# An antibody Fv against a bacterial DM2 domain-containing protein

A glutamate, set just after a proline in a loop, marked the site where this antibody Fv met its target, a bacterial DM2 domain-containing protein. Every structure and outcome described here was computed, and none was measured in a laboratory.

Target sequence: MHAPVQPSTELGAVVGNDKLPRSQVISKVWDYIKSNNLQNPENKREIMADDKLKKVFGKDKVTMFEMNKHISAHVKS

Starting Fv: VH: QVQLVQSGAEVKKPGASVKVSCKAFGYNFIDYLMHWVRQAPGQGLEWVGWIYPRNGMTRYAQKFQGRVTMTRDTSISTAYMELSRLRSDDTAVYYCARLNHDVDSKKGDYWGQGTMVTVSS VL: DIQMTQSPSSVSASVGDRVTIACQASQSIDDALNWYQQRPGKAPQLLIYKASNLASGVPSRFSGSGSGTDFTLTINSLQPEDFATYYCQQSKDLPYTFGGGTKLEIK

Folding the sequences together gives this model.
């Protein structure tokens, strides 16, 4: 059983404020990315942060690997 | 074949605004970023920003933040760059460009012909 | 911002010469370094992408090398049509930034 985690205020603007399993948090971030067309068309392994995601990543562009690290830093068990 | 065609030269006074257009041909306009790069006479190249036509998302170099607005009209495959509160040091050729520097650059880079914007009092 | 320092600012050489142009980044850009050629009155044209890859249609006398912070463009057996200004450009992080350019003059 994967214990739910609490998103930070910044991540909550993207995925909501409810405690969720980590896998659901990641899935909701990807849903947001795809629905807003935030993958870099010049390199689809990179995410172009909009205003909400920039508050989570702290920068304008991240790789998929970097993104998962930032999401992990924005959840609390 | 991919082609980017820009609007004609502009002469402006300080304090005015200019809006340069860039019409894309030969590819799906919404699939690629459109970059804007400028070059003052006798000087090097300077990146201004990009727009993603699919969603209208923009990024600007910090020195232009607050003075530049990039927009697009997807129905006519056209990108626009508007620069306000013009100064004499904004005198430059402004290029639109579709850049692609990935390992698999079969798509290549494509540049517009440039638009000369002259700001003189 | 990542600063790109290009040297020399100009070079004069003869047809058949080997020319090298250096480009240095203020921080590591891995291999995200591109080279452009700009002929007078024309838009820039991509020569080299990702430090060492020739763009389509670029003659094999052009080559690029380097990674991290130090990069080199080499032109072997200089031809009259190589008269141009050359720019390096990093595409690692925004804002994209260019070197100051190297004007190549053919004697």
């Amino acid at each position: 059983m994967h214990a739910p985690v609490q998103p930070s205020t910044e991540l909550g603007a993207v995925v909501g404020n409810d405690k969720l399993p980590r896998s659901q948090v990641i899935s909701k971030v990807w849903d947001y990315i795809k629905s807003n067309n935030l993958q870099n068309p010049e390199n689809k392994r990179e995410i172009m942060a909009d205003d909400k995601l920039k508050k989570v990543f702290g920068k304008d562009k991240v790789t998929m690997f970097e993104m998962n690290k930032h999401i992990s830093a924005h959840v609390k068990s | 074949q991919v082609q980017l065609v820009q609007s004609g030269a502009e002469v402006k006074k300080p304090g005015a605004s200019v809006k340069v257009s860039c019409k894309a041909f030969g590819y799906n306009f919404i699939d690629y970023l459109m970059h804007w790069v400028r070059q003052a006479p006798g000087q090097g190249l300077e990146w201004v920003g990009w727009i993603y036509p699919r969603n209208g998302m923009t990024r600007y170099a910090q020195k232009f933040q607050g003075r530049v607005t990039m927009t697009r009209d997807t129905s006519i495959s056209t990108a626009y760059m508007e620069l306000s509160r013009l100064r004499s040091d904004d005198t430059a050729v402004y290029y639109c460009a579709r850049l692609n520097h990935d390992v698999d650059s079969k798509k290549g880079d494509y540049w517009g012909q440039g638009t000369m914007v002259t700001v003189s009092s | 911002d990542i600063q790109m320092t290009q040297s020399p600012s100009s070079v004069s050489a003869s047809v058949g010469d080997r020319v090298t142009i250096a480009c240095q980044a203020s921080q590591s850009i891995d291999d995200a370094l591109n080279w452009y050629q700009q002929r007078p009155g024309k838009a820039p044209q991509l020569l080299i992408y990702k430090a060492s890859n020739l763009a389509s249609g670029v003659p094999s006398r052009f080559s690029g090398s380097g990674s991290g912070t130090d990069f080199t463009l080499t032109i072997n057996s200089l031809q009259p049509e190589d008269f141009a200004t050359y720019y390096c450009q990093q595409s690692k992080d925004l804002p994209y930034t260019f070197g100051g350019g190297t004007k190549l003059e053919i004697k």

Numbering runs sequentially along each chain, not by an antibody scheme. At the start, that glutamate, target E42, hydrogen-bonded to heavy-chain H35, while heavy-chain L33 lay against target P41 and E42. CDR-H2 covered target residues including N37, M48 and D60, and the backbone of light-chain K92 bonded to target K61. Each step was made on the baseline, the best design so far.

## Step 1: heavy-chain N55I

N55I was predicted to preserve affinity. Asparagine had hydrogen-bonded to the backbone of target N36 and N37, whereas isoleucine simply rested against N37. That contact and a new bond from light-chain Y96 to target K61 may have offset the loss. The baseline stood.

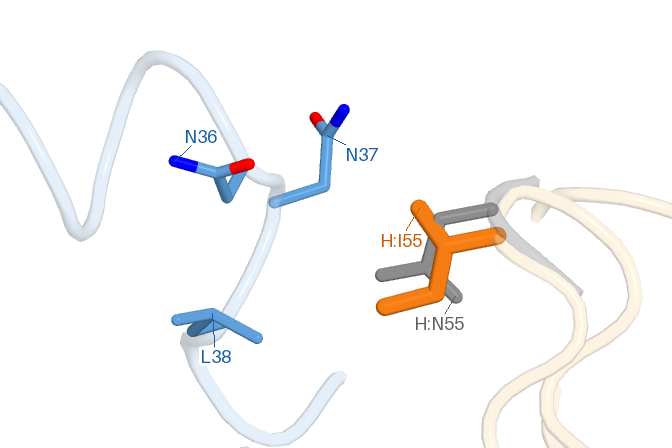
Heavy-chain N55I beside target N36, N37 and L38, with the old side chain gray, the new one orange and target residues blue. The close-ups each come from a single predicted structure, whose polar contacts are dashed; the text goes by what most predictions agree on, which may be fewer bonds.

## Step 2: heavy-chain R54Y/R59Y

For modelled binding, R54Y/R59Y was detrimental. Position 54 still met target N37, but position 59 exchanged its salt bridge with target D60 for a hydrogen bond and lost its bond to the target A49 backbone. Losing the charge pair was a plausible cause, although neither edit was tested alone. Both were dropped.

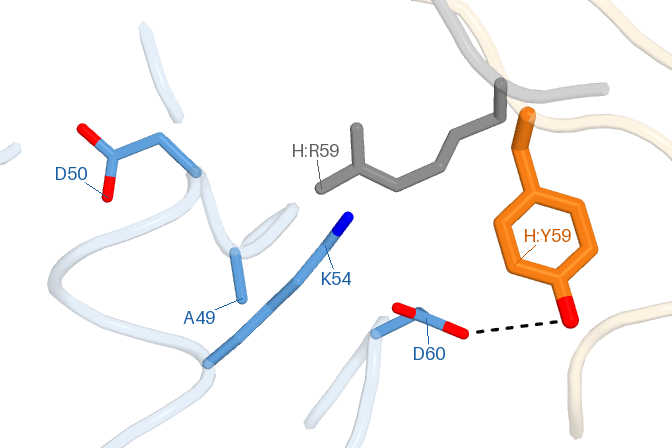
Heavy-chain R59Y with target A49, D50, K54 and D60.

## Step 3: heavy-chain H101S

The computed effect of H101S was favorable for binding. Histidine at this CDR-H3 position had made no lasting contact, whereas serine hydrogen-bonded to the backbone of target P41 and lay against E42. Its neighbors engaged too: heavy-chain D102 bonded backbone to backbone with target E42, and heavy-chain V103 met target K44. The smaller residue probably let the two loops draw together. H101S entered the baseline.

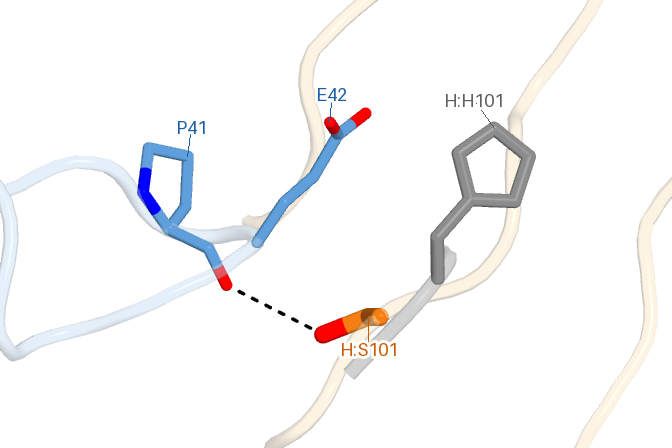
Heavy-chain H101S with target P41 and E42, the old binder laid onto the new pose.

## Step 4: heavy-chain Y52W/V103E

Once Y52W/V103E was introduced, the predicted interaction weakened. Tryptophan kept tyrosine's contacts with target N37 and P41 but lost M48, and heavy-chain R54 and N55 gave up contacts in the target N36–N37 stretch. Glutamate added a bond to the target K44 backbone. Disruption of CDR-H2 may have outweighed such gains, but the edits were not separated, and neither was kept.

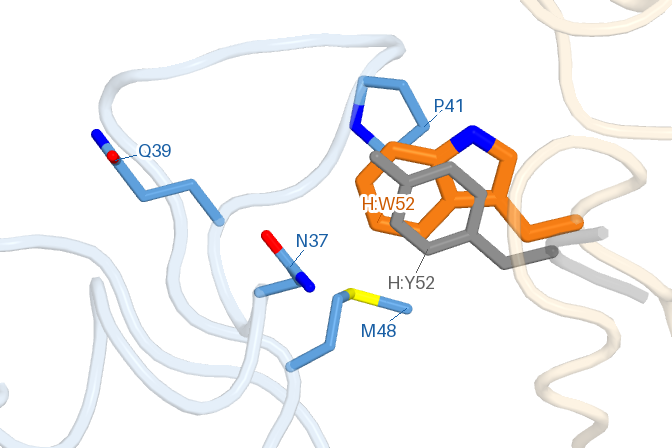
Heavy-chain Y52W with target N37, Q39, P41 and M48.

## Step 5: heavy-chain L33S/W50I

The prediction for L33S/W50I was far worse. Leucine had covered target P41 and E42, and tryptophan target M48. The variant could not be placed reliably on the target, so its contacts were unknown. Shrinking both side chains presumably removed too much nonpolar surface, and the pair was discarded.

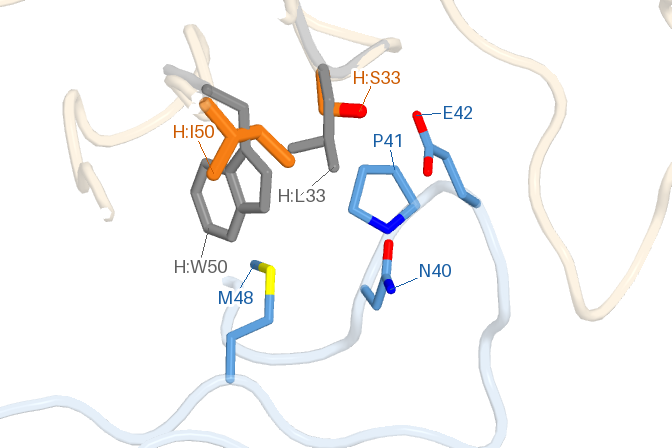
Heavy-chain L33S/W50I laid onto the earlier design's pose, with target N40, P41, E42 and M48.

## Step 6: heavy-chain D102H

D102H was classed as preserving predicted affinity. The backbone bond to target E42 survived, and histidine added a contact with target N43. A bond made by the main chain can tolerate a change of side chain, which likely explained the result. The baseline retained aspartate.

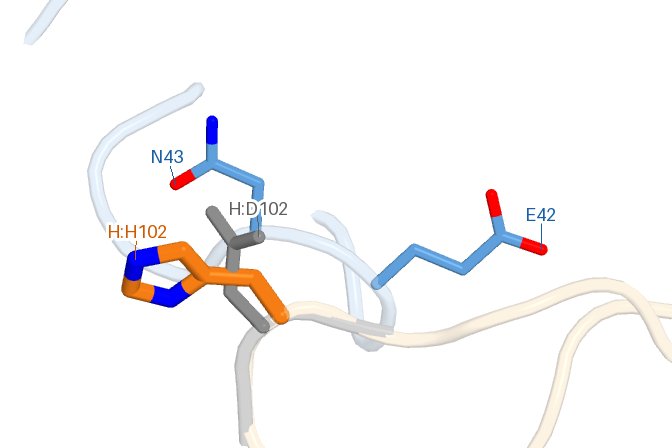
Heavy-chain D102H with target E42 and N43.

## Step 7: heavy-chain N100R

For computed binding, N100R was neutral. Asparagine and arginine alike only grazed target E42, so the added positive charge apparently found no partner. The edit was not adopted.

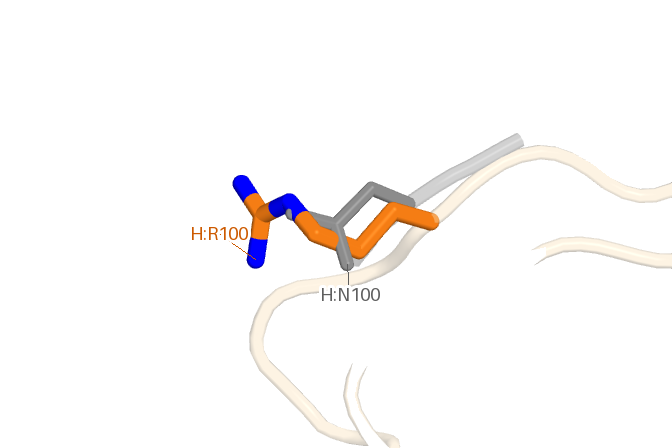
Heavy-chain N100R, with no target residue close enough to be drawn.

## Step 8: heavy-chain L33H/R59Y

The modelled effect of L33H/R59Y was strongly unfavorable. Histidine merely brushed target P41, where leucine had covered both P41 and E42. Tyrosine stayed against target D60 without arginine's bonds to the A49 and D60 backbone, and the binder shifted on the target. R59Y had been part of a smaller loss in step 2, which cast suspicion on L33H without isolating it. The baseline stood.

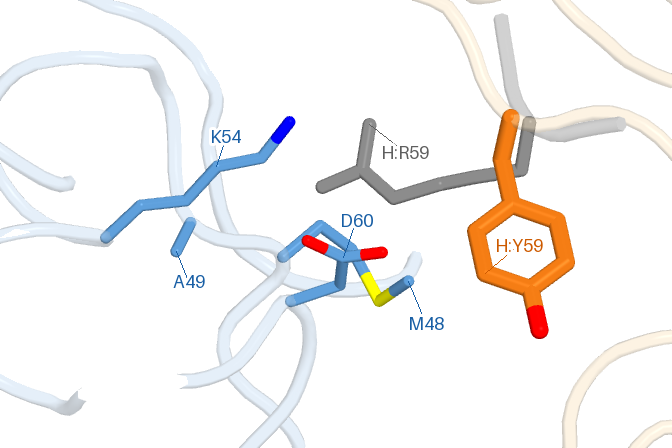
Heavy-chain R59Y with target M48, A49, K54 and D60.

## Step 9: heavy-chain L33W/R54W

With L33W/R54W in place, the predicted interaction weakened sharply. W33 touched target P41 and M48 but no longer E42, while W54 spread from target N37 onto N36. Heavy-chain Y52 lost its packing against target P41 and M48, suggesting that a bulky ring had displaced it. New polar contacts elsewhere did not rescue the pair, which was dropped.

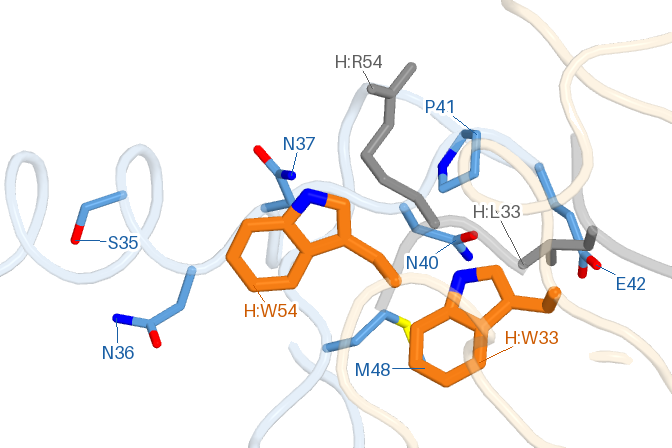
Heavy-chain L33W/R54W with target S35, N36, N37, N40, P41, E42 and M48.

## Step 10: heavy-chain L33W

L33W alone was computed to be far worse. Tryptophan kept leucine's contacts with target P41 and E42, reached M48 and hydrogen-bonded to N40. However, heavy-chain Y52 lost target M48, heavy-chain S101 lost target E42, and heavy-chain R59 lost its bond to the target D60 backbone. The large ring seemed to gain contacts at its neighbors' expense, and leucine stayed.

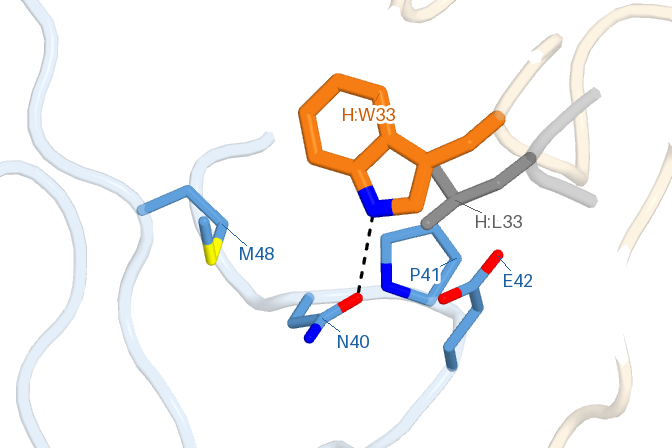
Heavy-chain L33W with target N40, P41, E42 and M48.

## Step 11: light-chain S91N

S91N was predicted to leave affinity about the same. Serine in CDR-L3 had scarcely reached target K61, while asparagine bonded to it through its own backbone. The extra bond brought no evident benefit, and the edit was not kept.

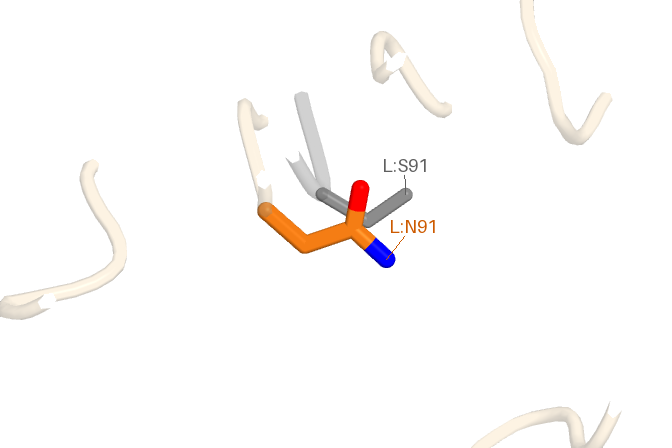
Light-chain S91N, with no target residue near enough to be shown.

## Step 12: light-chain S91W

For modelled binding, S91W was neutral. Tryptophan, like serine, only skimmed target K61. Tolerance of three such different residues suggested that this side chain contributed little to the interface. The baseline was unchanged.

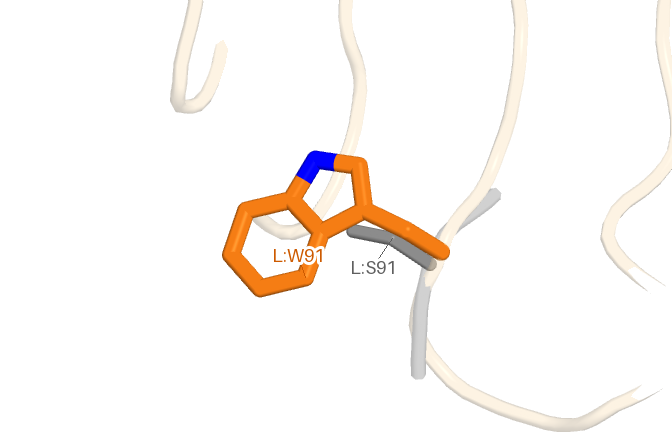
Light-chain S91W, with no target residue within drawing distance.

## Step 13: heavy-chain V103D/light-chain K92E

The predicted effect of V103D/K92E was favorable. Aspartate kept valine's contact with target K44 and added a hydrogen bond to its backbone, while glutamate preserved the backbone bond to target K61. Acidic groups near these two lysines plausibly improved the charge match, even though light-chain K50 now lay near the similarly charged target R45. Both edits joined the baseline, their separate shares unknown.

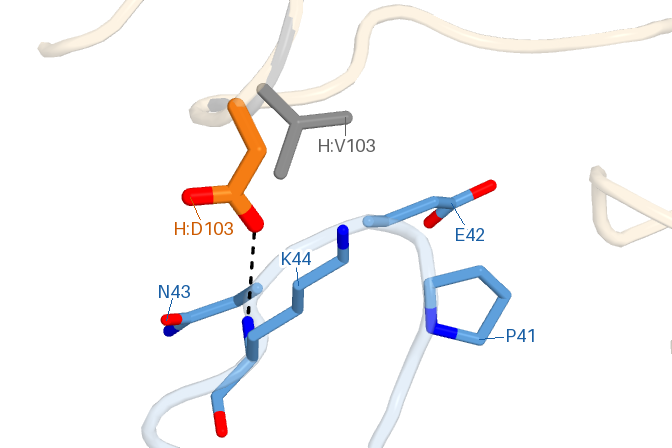
Heavy-chain V103D with target P41, E42, N43 and K44.

## Step 14: heavy-chain D109A

Once D109A was made, the computed interaction weakened. Neither residue held a stable contact with the target, yet heavy-chain D103 lost its grip on target K44. D109 may have supported the shape of CDR-H3, and it was retained.

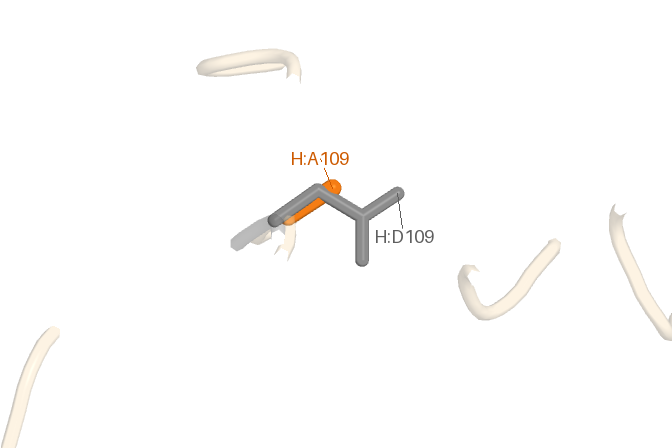
Heavy-chain D109A, with no target residue close enough to appear.

## Step 15: heavy-chain L99F

The prediction for L99F was far worse. Leucine had made only glancing contact with target E42, and the variant gave no dependable binding arrangement, so contacts did not explain the loss. The aromatic ring may have crowded the base of CDR-H3. The edit was discarded.

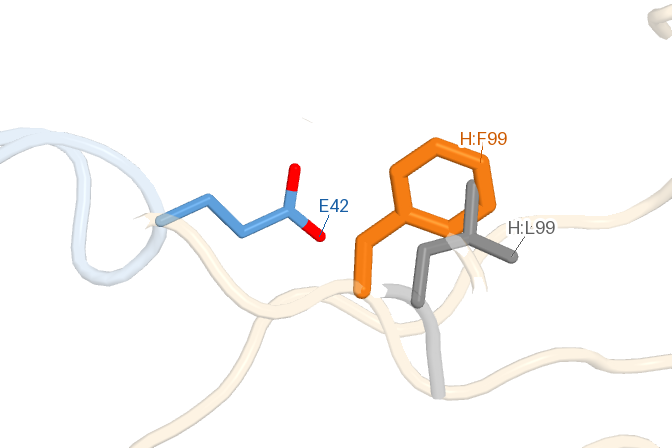
Heavy-chain L99F laid onto the earlier design's pose, with target E42.

## Step 16: light-chain P95R

P95R was predicted to enhance affinity. Proline had made no steady contact, and arginine only just reached target D60. Heavy-chain R59, however, traded its bond to the D60 backbone for a salt bridge, and heavy-chain N55 settled against target N37. The benefit may therefore have been indirect. It came despite light-chain D93 nearing the acidic target D60 and heavy-chain H35 losing its packing against target E42. P95R was carried forward.

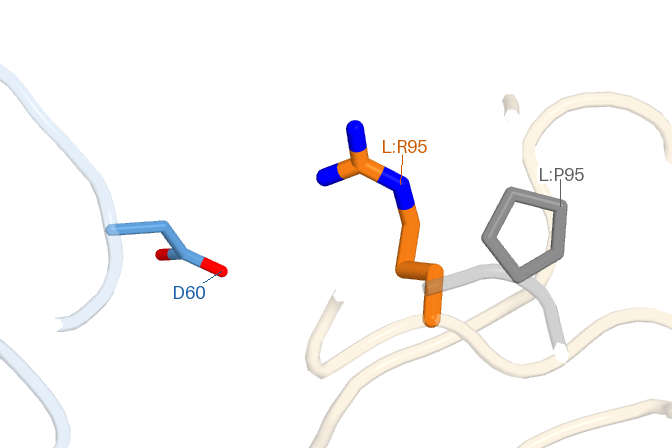
Light-chain P95R with target D60.

## The resulting design

The best design combined heavy-chain H101S/V103D with light-chain K92E/P95R. It was predicted to bind far better than the starting Fv, with a confidently modelled interface.

Final Fv: VH: QVQLVQSGAEVKKPGASVKVSCKAFGYNFIDYLMHWVRQAPGQGLEWVGWIYPRNGMTRYAQKFQGRVTMTRDTSISTAYMELSRLRSDDTAVYYCARLNSDDDSKKGDYWGQGTMVTVSS VL: DIQMTQSPSSVSASVGDRVTIACQASQSIDDALNWYQQRPGKAPQLLIYKASNLASGVPSRFSGSGSGTDFTLTINSLQPEDFATYYCQQSEDLRYTFGGGTKLEIK

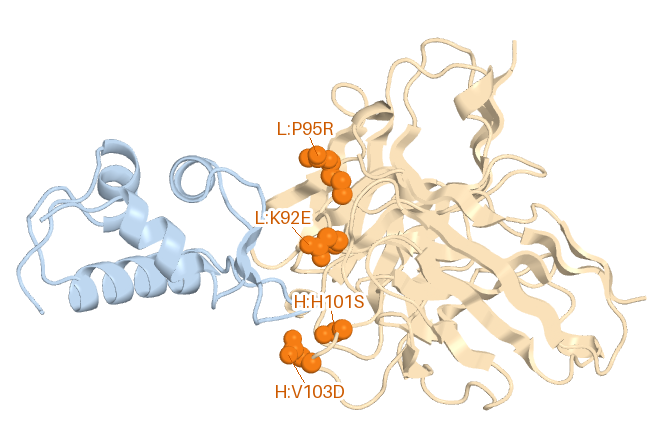
The whole final complex, with the target pale blue, the binder pale orange and the side chains that differ from the start as orange spheres.

## What the predictions favored

The predictions favored a close fit around target P41 and E42: a medium-sized aliphatic residue at heavy-chain 33, a small polar one at heavy-chain 101, and hydrogen bonds to E42 from heavy-chain H35, light-chain Y96 and the backbone of heavy-chain 102. Target M48 was covered by aromatic and nonpolar side chains, namely heavy-chain W50, Y52 and M57 and light-chain L94.

Around that core, they favored arginine at heavy-chain 59 and light-chain 95 near target D60 and, as a pair, acidic residues at heavy-chain 103 and light-chain 92 near target K44 and K61. Heavy-chain 55, 100 and 102 and light-chain 91 tolerated the edits tried, without gain.

The changes to avoid were aromatic bulk at heavy-chain 33 or 99, shrinking heavy-chain 33 and 50 together, the combinations containing heavy-chain R59Y or Y52W, and alanine at heavy-chain 109, a position that mattered without any steady contact of its own.